Q: A leucine sits on a loop of the target, right beside a lysine. The target is a cystatin domain-containing protein from Flavobacteriaceae, and the design is a helical minibinder of 78 residues.

Target sequence: MKKIIVLIILCISSIQCINNTNTKQEEIKSETSVGTKENLVGGWQSIEVNSVIKDLASYVKTEKKVDSPIKAISKASTQIVSGRNYRFEMTLENGEIWLAQVYVNLKQEKSITDFKKISN

Starting binder: SNAEERRARLFIRLYRILRRRVRERMSSPRRFRLMMRYVYNAINDFLDLIEDEEDEEEIERDVRRFIAYIDEVIPEVQ

Folding the sequences together gives this model.
């Protein structure tokens, strides 16, 4: 909130309902006021395996140096946080099934946040 | 300073653009408020991610991608 006086005045008049804080420390509690139906923000939602999911699976295969070809992708879901989380299962041609989670930030940069075998 | 002024200009620009887009798509005042809370936080987080970028063309590219992304999120919040 410590800004150039002129710019601060304009910002304050436009965003006065959020003027007390300049942080995201309290944004977490806003989830509780959403109501009965789970909202897209913060909740996991099932999605079809589309080109985005297929690209993310390829990214995971490359980054984790998975030697087996991907046989199928299933159980895709997404969660909107600040950026977006994706979860999906990768069934490999070698019979293994892996759970992957990828975070895509607000600059569209990817990172793998979970990758674990869930098959025997 | 110049970085603070640039951040303030970007915030105002993004907020005005995205508030209009949320207004156009959210039918209830409650959903509008919830979505704007997310948008406000997302703008700040985005500006944190780009705070060290000095190339104006890269900044504009990142800004356009960010706006396009939020445009995709808005209709998913039903």
């Amino acid at each position: 909130m410590k800004k150039i006086i002129v710019l601060i005045i304009l910002c304050i008049s436009s965003i006065q309902c959020i003027n007390n804080t300049n942080t995201k420390q309290e944004e977490i509690k806003s989830e509780t006021s959403v109501g009965t139906k789970e909202n897209l923000v913060g909740g996991w939602q099932s999605i079809e395996v589309n080109s985005v999911i297929k690209d993310l699976a390829s990214y995971v295969k490359t980054e984790k140096k998975v030697d087996s070809p991907i046989k199928a992708i299933s159980k895709a879901s997404t969660q909107i946080v600040s950026g977006r989380n994706y979860r999906f299962e990768m069934t490999l041609e070698n019979g293994e099934i892996w759970l992957a989670q990828v975070y895509v930030n607000l600059k569209q940069e990817k990172s793998i946040t979970d990758f674990k075998k869930i098959s025997n | 300073s110049n970085a603070e002024e640039r951040r303030a200009r970007l915030f105002i620009r993004l907020y005005r653009i995205l508030r209009r887009r949320v207004r156009e798509r959210m039918s209830s005042p409650r959903r509008f408020r919830l979505m704007m809370r997310y948008v406000y936080n997302a703008i700040n987080d985005f500006l944190d991610l780009i705070e060290d970028e000095e190339d104006e063309e890269e900044i504009e590219r990142d800004v356009r991608r960010f706006i396009a992304y939020i445009d995709e999120v808005i209709p998913e919040v039903q």

How do they meet?

A: All structures and binding changes here are computed predictions, with nothing measured in a lab. That leucine, the target's Leu106, lies against the binder's Phe46 and Leu49 on helix 2, and Phe66 and Tyr69 on helix 3. The binder's Tyr38 meets the target's Val41, Ile80 and Ser82. Each round modifies the current lead, the best design so far.

Q: The first swap is R30K, at a helix 2 arginine with no lasting target contact. Keep, cut, or indifferent?

A: Indifferent; predicted binding is about flat. The binder shifts, but Lys30 finds no partner either, and the charge is conserved. The starting design remains the current lead.

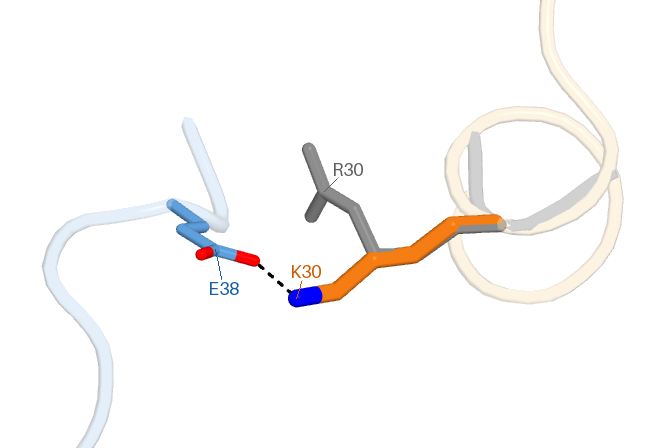
R30K near the target's Glu38, with the old side chain gray, the new one orange and target residues blue. Only one of the repeated predictions is pictured each time, with dashes for its possible hydrogen bonds; the description keeps to bonds found in a majority of the models.

Q: The binder's Tyr69 rests against the target's Arg84 and Leu106. Is Y69D a good or bad idea for binding?

A: Bad idea; predicted binding drops sharply, and no reliable placement emerges. A short, charged aspartate probably cannot cover Leu106 as a ring does.

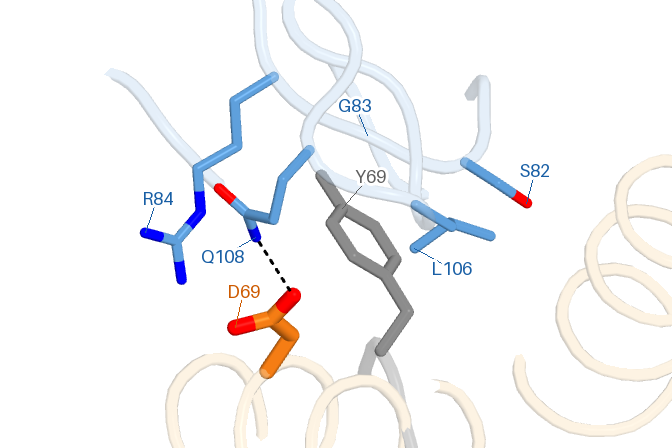
Y69D with the target's Ser82, Gly83, Arg84, Leu106 and Gln108.

Q: Phe11 on helix 1 touches the target's Ile15, while Arg37 on helix 2 has no stable partner. How do F11L and R37K alter recognition?

A: Predicted recognition is essentially unchanged, so neither is retained. Neither new side chain engages, though a shift lets the binder's Tyr38 hydrogen-bond to the target's Val81 backbone. The Ile15 contact seems dispensable.

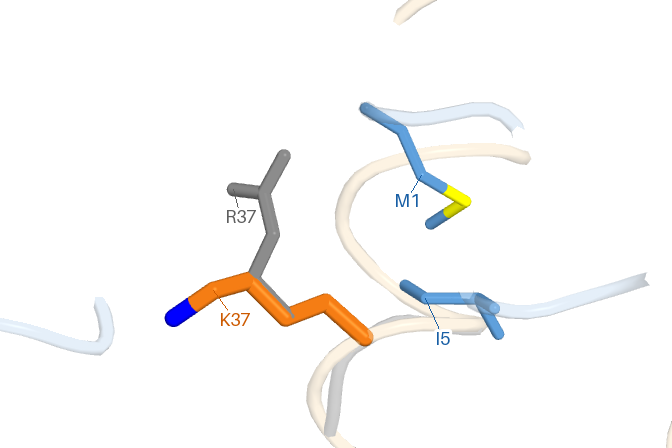
R37K with the target's Met1 and Ile5.

Q: Asn41 on helix 2 only grazes the target's Lys24. Is the N41H variant a weaker or stronger partner?

A: Apparently neither, by prediction, and the current lead stands. His41 makes no lasting contact, and there is probably little here to lose.

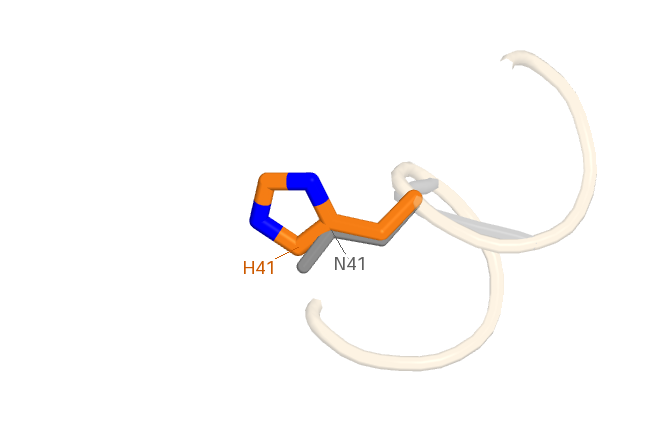
N41H, with no target residue near enough to draw.

Q: On helix 3, Val73 touches the target's Ile80, and Glu76 forms a salt bridge with its Arg84. Your call on V73I with E76W?

A: Indifferent; modeled binding is about level, so both are left behind. Ile73 still meets Ile80. Trp76 loses the salt bridge but lies against the target's Gln45 and Ile47, its backbone hydrogen-bonding to Asn39. Gains and losses may cancel.

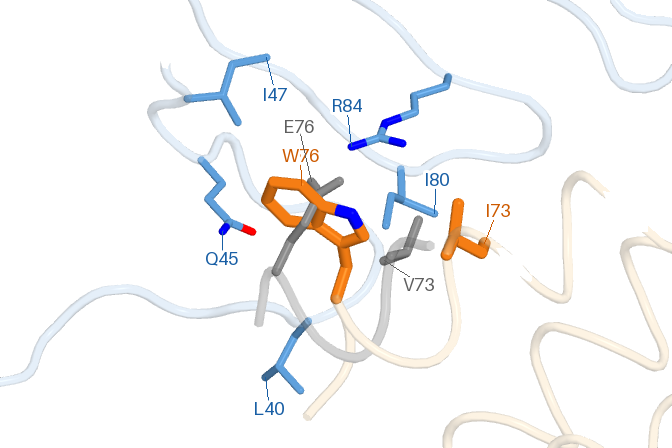
E76W and V73I with the target's Leu40, Gln45, Ile47, Ile80 and Arg84.

Q: F11V, Y40E and F66V replace rings touching the target's Ile15, Ile18 and Leu106, respectively. Good idea or bad?

A: Bad; expected affinity falls steeply. The binder sits differently, and of these positions only Val66 keeps its contact. Losing so much nonpolar surface is a plausible cause, though no single swap can be blamed.

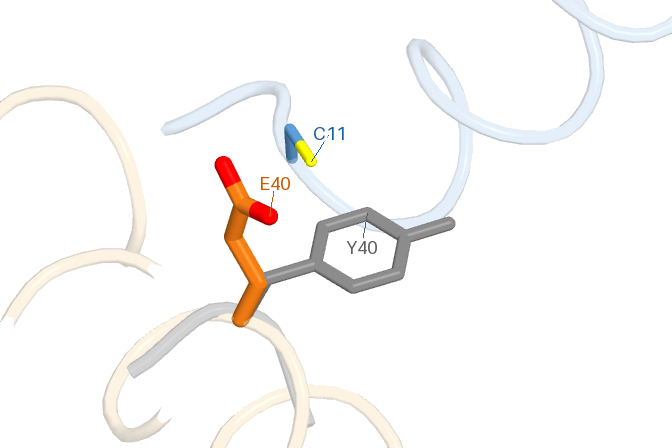
Y40E with the target's Cys11.

Q: F66Y adds just a hydroxyl to a ring touching the target's Leu106. How does that alter recognition?

A: Predicted recognition worsens greatly. Tyr66 still meets Leu106, but the binder shifts: its Tyr38 gains the target's Val81, its Tyr69 leaves Arg84, and its Arg31 nears the like-charged Lys37. The hydroxyl may be hard to accommodate in a snug, nonpolar spot.

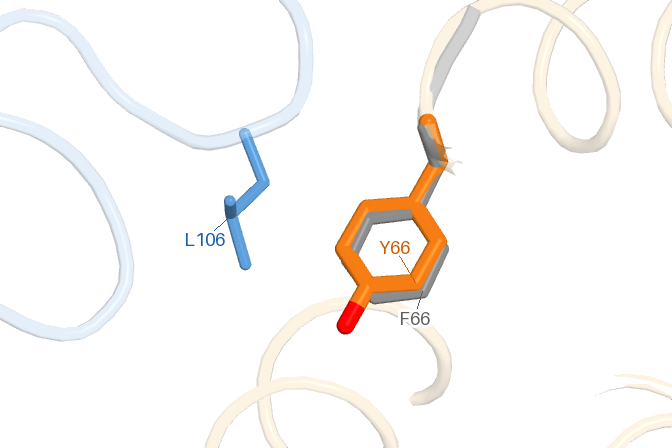
F66Y with the target's Leu106.

Q: The binder's Leu49 lies along the target's Asn105, Leu106 and Lys107. Does L49F make a weaker or stronger partner?

A: Much weaker, the prediction suggests, with no trustworthy bound arrangement. A rigid ring may be too bulky against this loop.

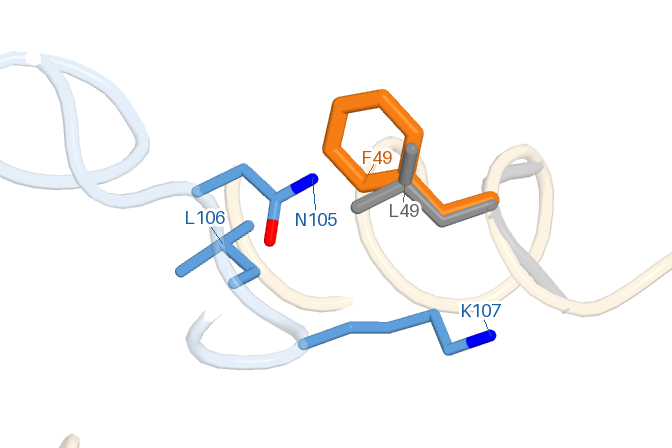
L49F overlaid on the earlier pose, with the target's Asn105, Leu106 and Lys107.

Q: V73K replaces the valine against the target's Ile80. Keep, cut, or indifferent?

A: Cut; computed binding is far worse, and the binder finds no convincing position. Ile80 offers a greasy strand surface that accepts valine or isoleucine, whereas burying lysine's charge there is probably costly.

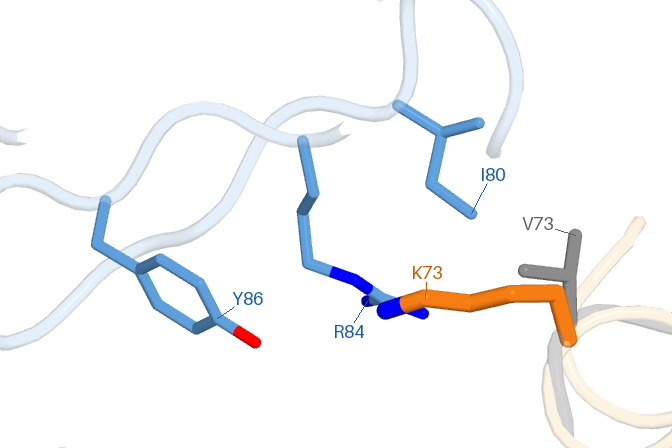
V73K overlaid on the earlier pose, with the target's Ile80, Arg84 and Tyr86.

Q: Ala42 on helix 2 brushes the target's Ser82 and Leu106, and Asp62 on helix 3 hardly reaches its Lys107. Are A42T and D62Y a good idea or bad?

A: Good idea; predicted affinity rises, and this becomes the current lead. Thr42 presses on Leu106, and Tyr62 on Lys107. The binder's Tyr38 moves its hydrogen bond from the target's Ser82 backbone to Val81's, and its Tyr69 trades Arg84 for Gly83. The larger side chains may fill gaps, but their contributions aren't separated.

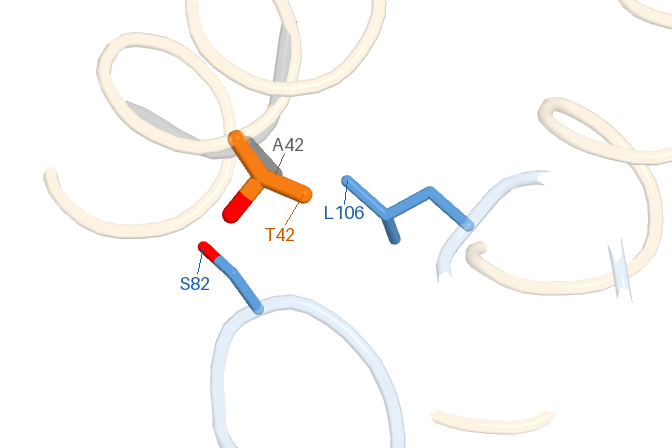
A42T with the target's Ser82 and Leu106.

Q: Arg65 on helix 3 skims the target's Lys107. What does R65I do to recognition?

A: Modeled recognition improves, and the swap joins the current lead. Ile65 settles against the target's Gln108, while the binder's Arg37 reaches the target's Ile8. Closer packing probably helps, as may removing a positive charge near Lys107.

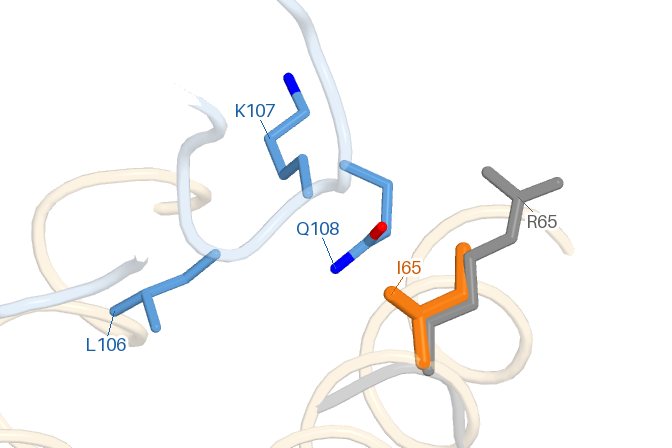
R65I with the target's Leu106, Lys107 and Gln108.

Q: R37F and Y62D replace the residues now touching the target's Ile8 and Lys107. Weaker partner or stronger?

A: Far weaker, as modeled. The binder adopts another orientation, with Phe37 unengaged. Asp62 touches Lys107 and even forms a salt bridge with it, so a charge pair is no guarantee of improvement. Either swap could be responsible.

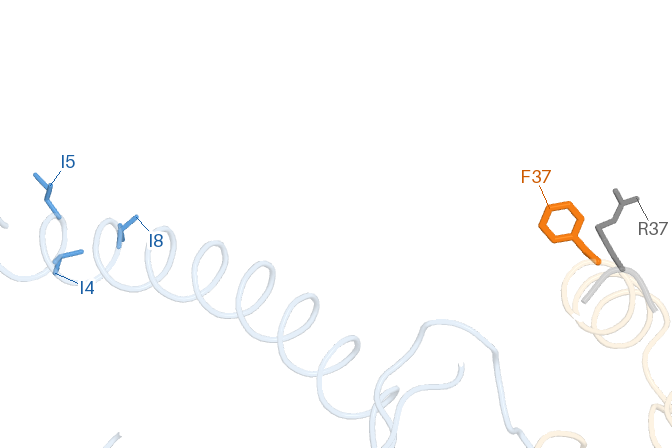
R37F with the target's Ile4, Ile5 and Ile8.

Q: The binder's Tyr38 meets the target's Val41, Ile80 and Val81, its Ile65 meets Gln108, and its Glu76 bonds with Asn39 and Arg84. Your call on Y38L, I65R and E76N together?

A: Cut; predicted binding worsens greatly. In a different arrangement, Leu38 lies on the target's Glu38, Asn39 and Leu40, Arg65 scarcely reaches Gln108, and Asn76 is unpartnered. Losses of packing, hydrogen bonds and a salt bridge probably add up.

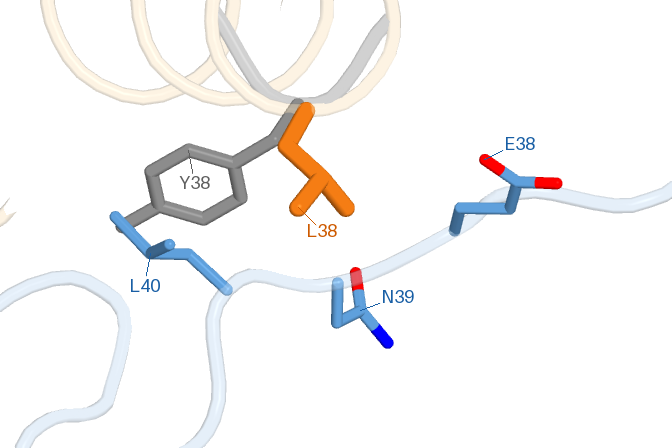
Y38L with the target's Glu38, Asn39 and Leu40.

Q: Asp45 on helix 2 hydrogen-bonds to the target's Ser82, and the binder's Ile65 touches Gln108. D45R with I65T: good idea or bad?

A: Bad; expected binding drops. Both new residues touch the same partners, but the hydrogen bond disappears. That loss, or threonine's smaller nonpolar surface, could explain it.

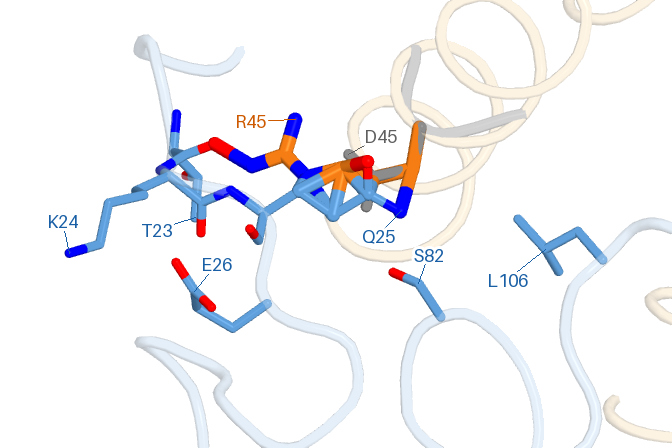
D45R with target residues including Lys24, Glu26, Ser82 and Leu106.

Q: Y62D and I65R restore the original residues at positions touching the target's Lys107 and Gln108. How does recognition respond?

A: It worsens greatly in the prediction. Asp62 still meets Lys107, but Arg65 disengages, and the binder's Arg37 and Asp45 lose packing against the target's Ile8 and Ser82. The binder's Thr42 alone apparently cannot sustain the gains.

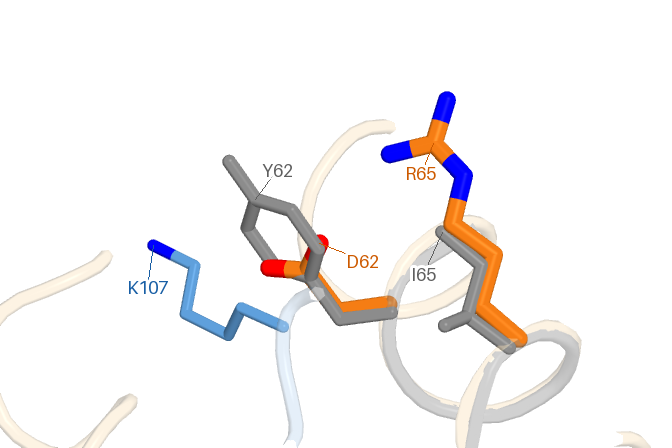
I65R and Y62D with the target's Lys107.

Q: E24A, M35F and P75D fall on helices 1, 2 and 3, at positions without stable target contacts. Weaker partner or stronger?

A: Stronger, the prediction suggests, and all three enter the current lead. The binder's Phe35 and Arg31 now rest on the target's Leu40, while Ala24 and Asp75 remain unengaged. Covering that loop leucine is the likeliest reason, though M35F is not tested alone.

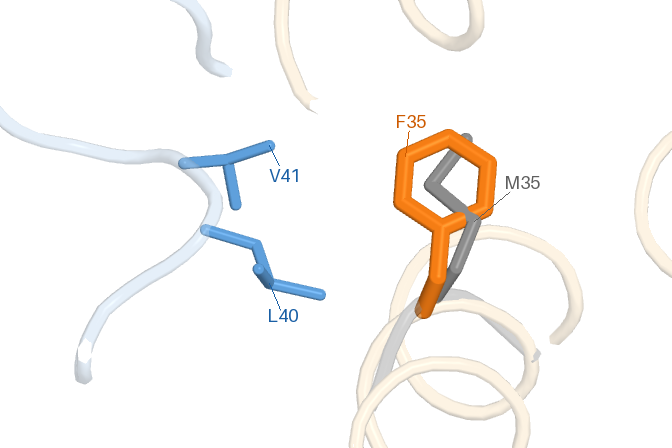
M35F with the target's Leu40 and Val41.

Q: The binder's Tyr69 now touches the target's Gly83 and Leu106 and hydrogen-bonds to the backbone of Val81 and Gly83. Y69H: keep, cut, or indifferent?

A: Cut; computed binding worsens. His69 keeps the packing but bonds to the target's Ser82 backbone instead. The binder's Tyr38 also bonds there and loses the target's Ile80. A smaller ring seems only a partial substitute, lacking tyrosine's reach.

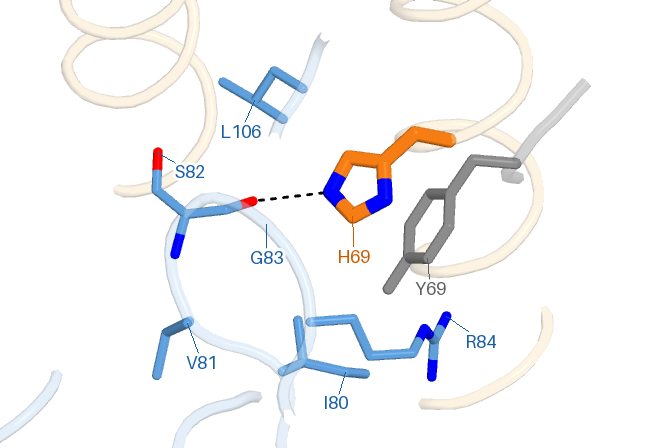
Y69H with the target's Ile80 through Arg84, and Leu106.

Q: The binder's Arg31 touches the target's Leu40, its Leu49 spans Asn105 to Lys107, and its Ile65 meets Gln108. Are R31I, L49H and I65Q a good idea or bad?

A: Bad; predicted affinity falls sharply. Ile31 disengages, His49 loses Leu106, and Gln65 only brushes Lys107 and Gln108. The binder's Tyr38 and Thr42 also lose packing. The interface seems to loosen broadly, with no single culprit isolated.

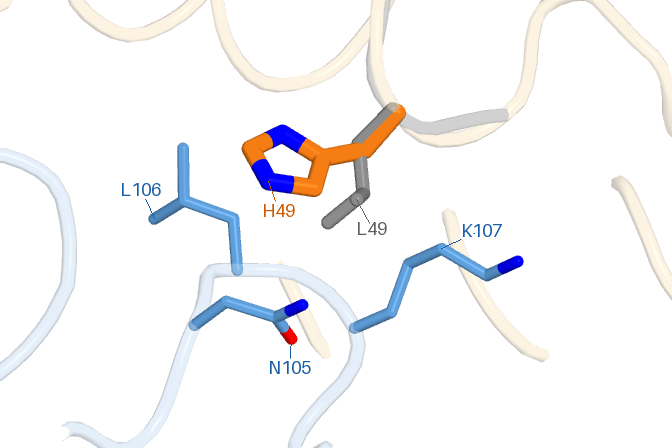
L49H with the target's Asn105, Leu106 and Lys107.

Q: L49S replaces that same leucine along the target's Asn105 to Lys107. How does it alter recognition?

A: Predicted recognition is about unchanged, and the current lead stays. Ser49 gives up the packing, but its backbone hydrogen-bonds to Lys107. This position may tolerate shrinking better than it tolerates a ring.

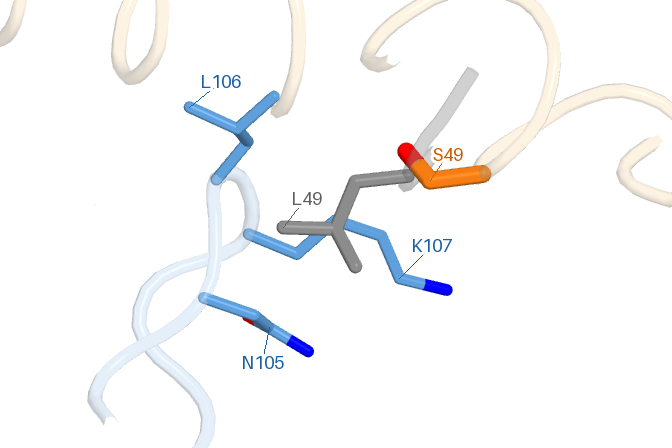
L49S with the target's Asn105, Leu106 and Lys107.

Q: Which design comes out best overall?

A: The one carrying E24A, M35F, A42T, D62Y, R65I and P75D. It is predicted to bind far better than the start, with a confidently modeled interface.

Final binder: SNAEERRARLFIRLYRILRRRVRARMSSPRRFRLFMRYVYNTINDFLDLIEDEEDEEEIERYVRIFIAYIDEVIDEVQ

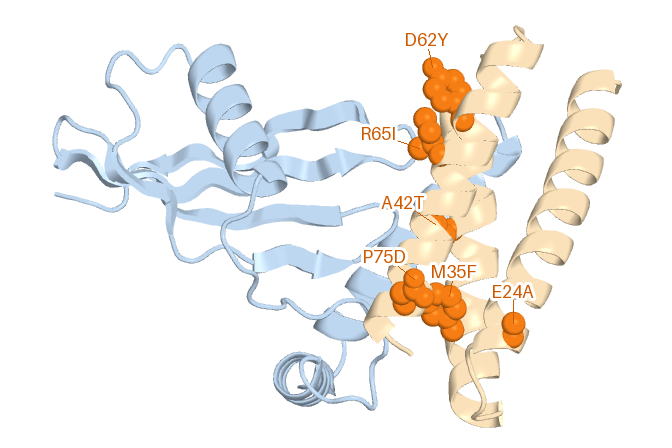
The final complex, with the target pale blue, the binder pale orange and side chains that differ from the start as orange spheres.

Q: So what does this target want from a binder?

A: The predictions favor surrounding the target's Leu106 with largely nonpolar surface, supplied by the binder's Thr42, Phe46, Leu49, Phe66 and Tyr69. Tyrosines at binder positions 38 and 69 combine packing with hydrogen bonds to the target's backbone around Val81 and Gly83. Valine or isoleucine at 73 suits the target's Ile80, and isoleucine at 65 suits its Gln108.

Rings at binder positions 35 and 62, against the target's Leu40 and Lys107, also appear favored, though they and Thr42 arrive only in combined swaps. For polar contacts, the binder's Asp45 pairs with the target's Ser82, and its Glu72 and Glu76 with Arg84.

On the binder, the predictions disfavor aspartate or histidine at 69, lysine at 73, an added hydroxyl at 66 and a bulky ring at 49.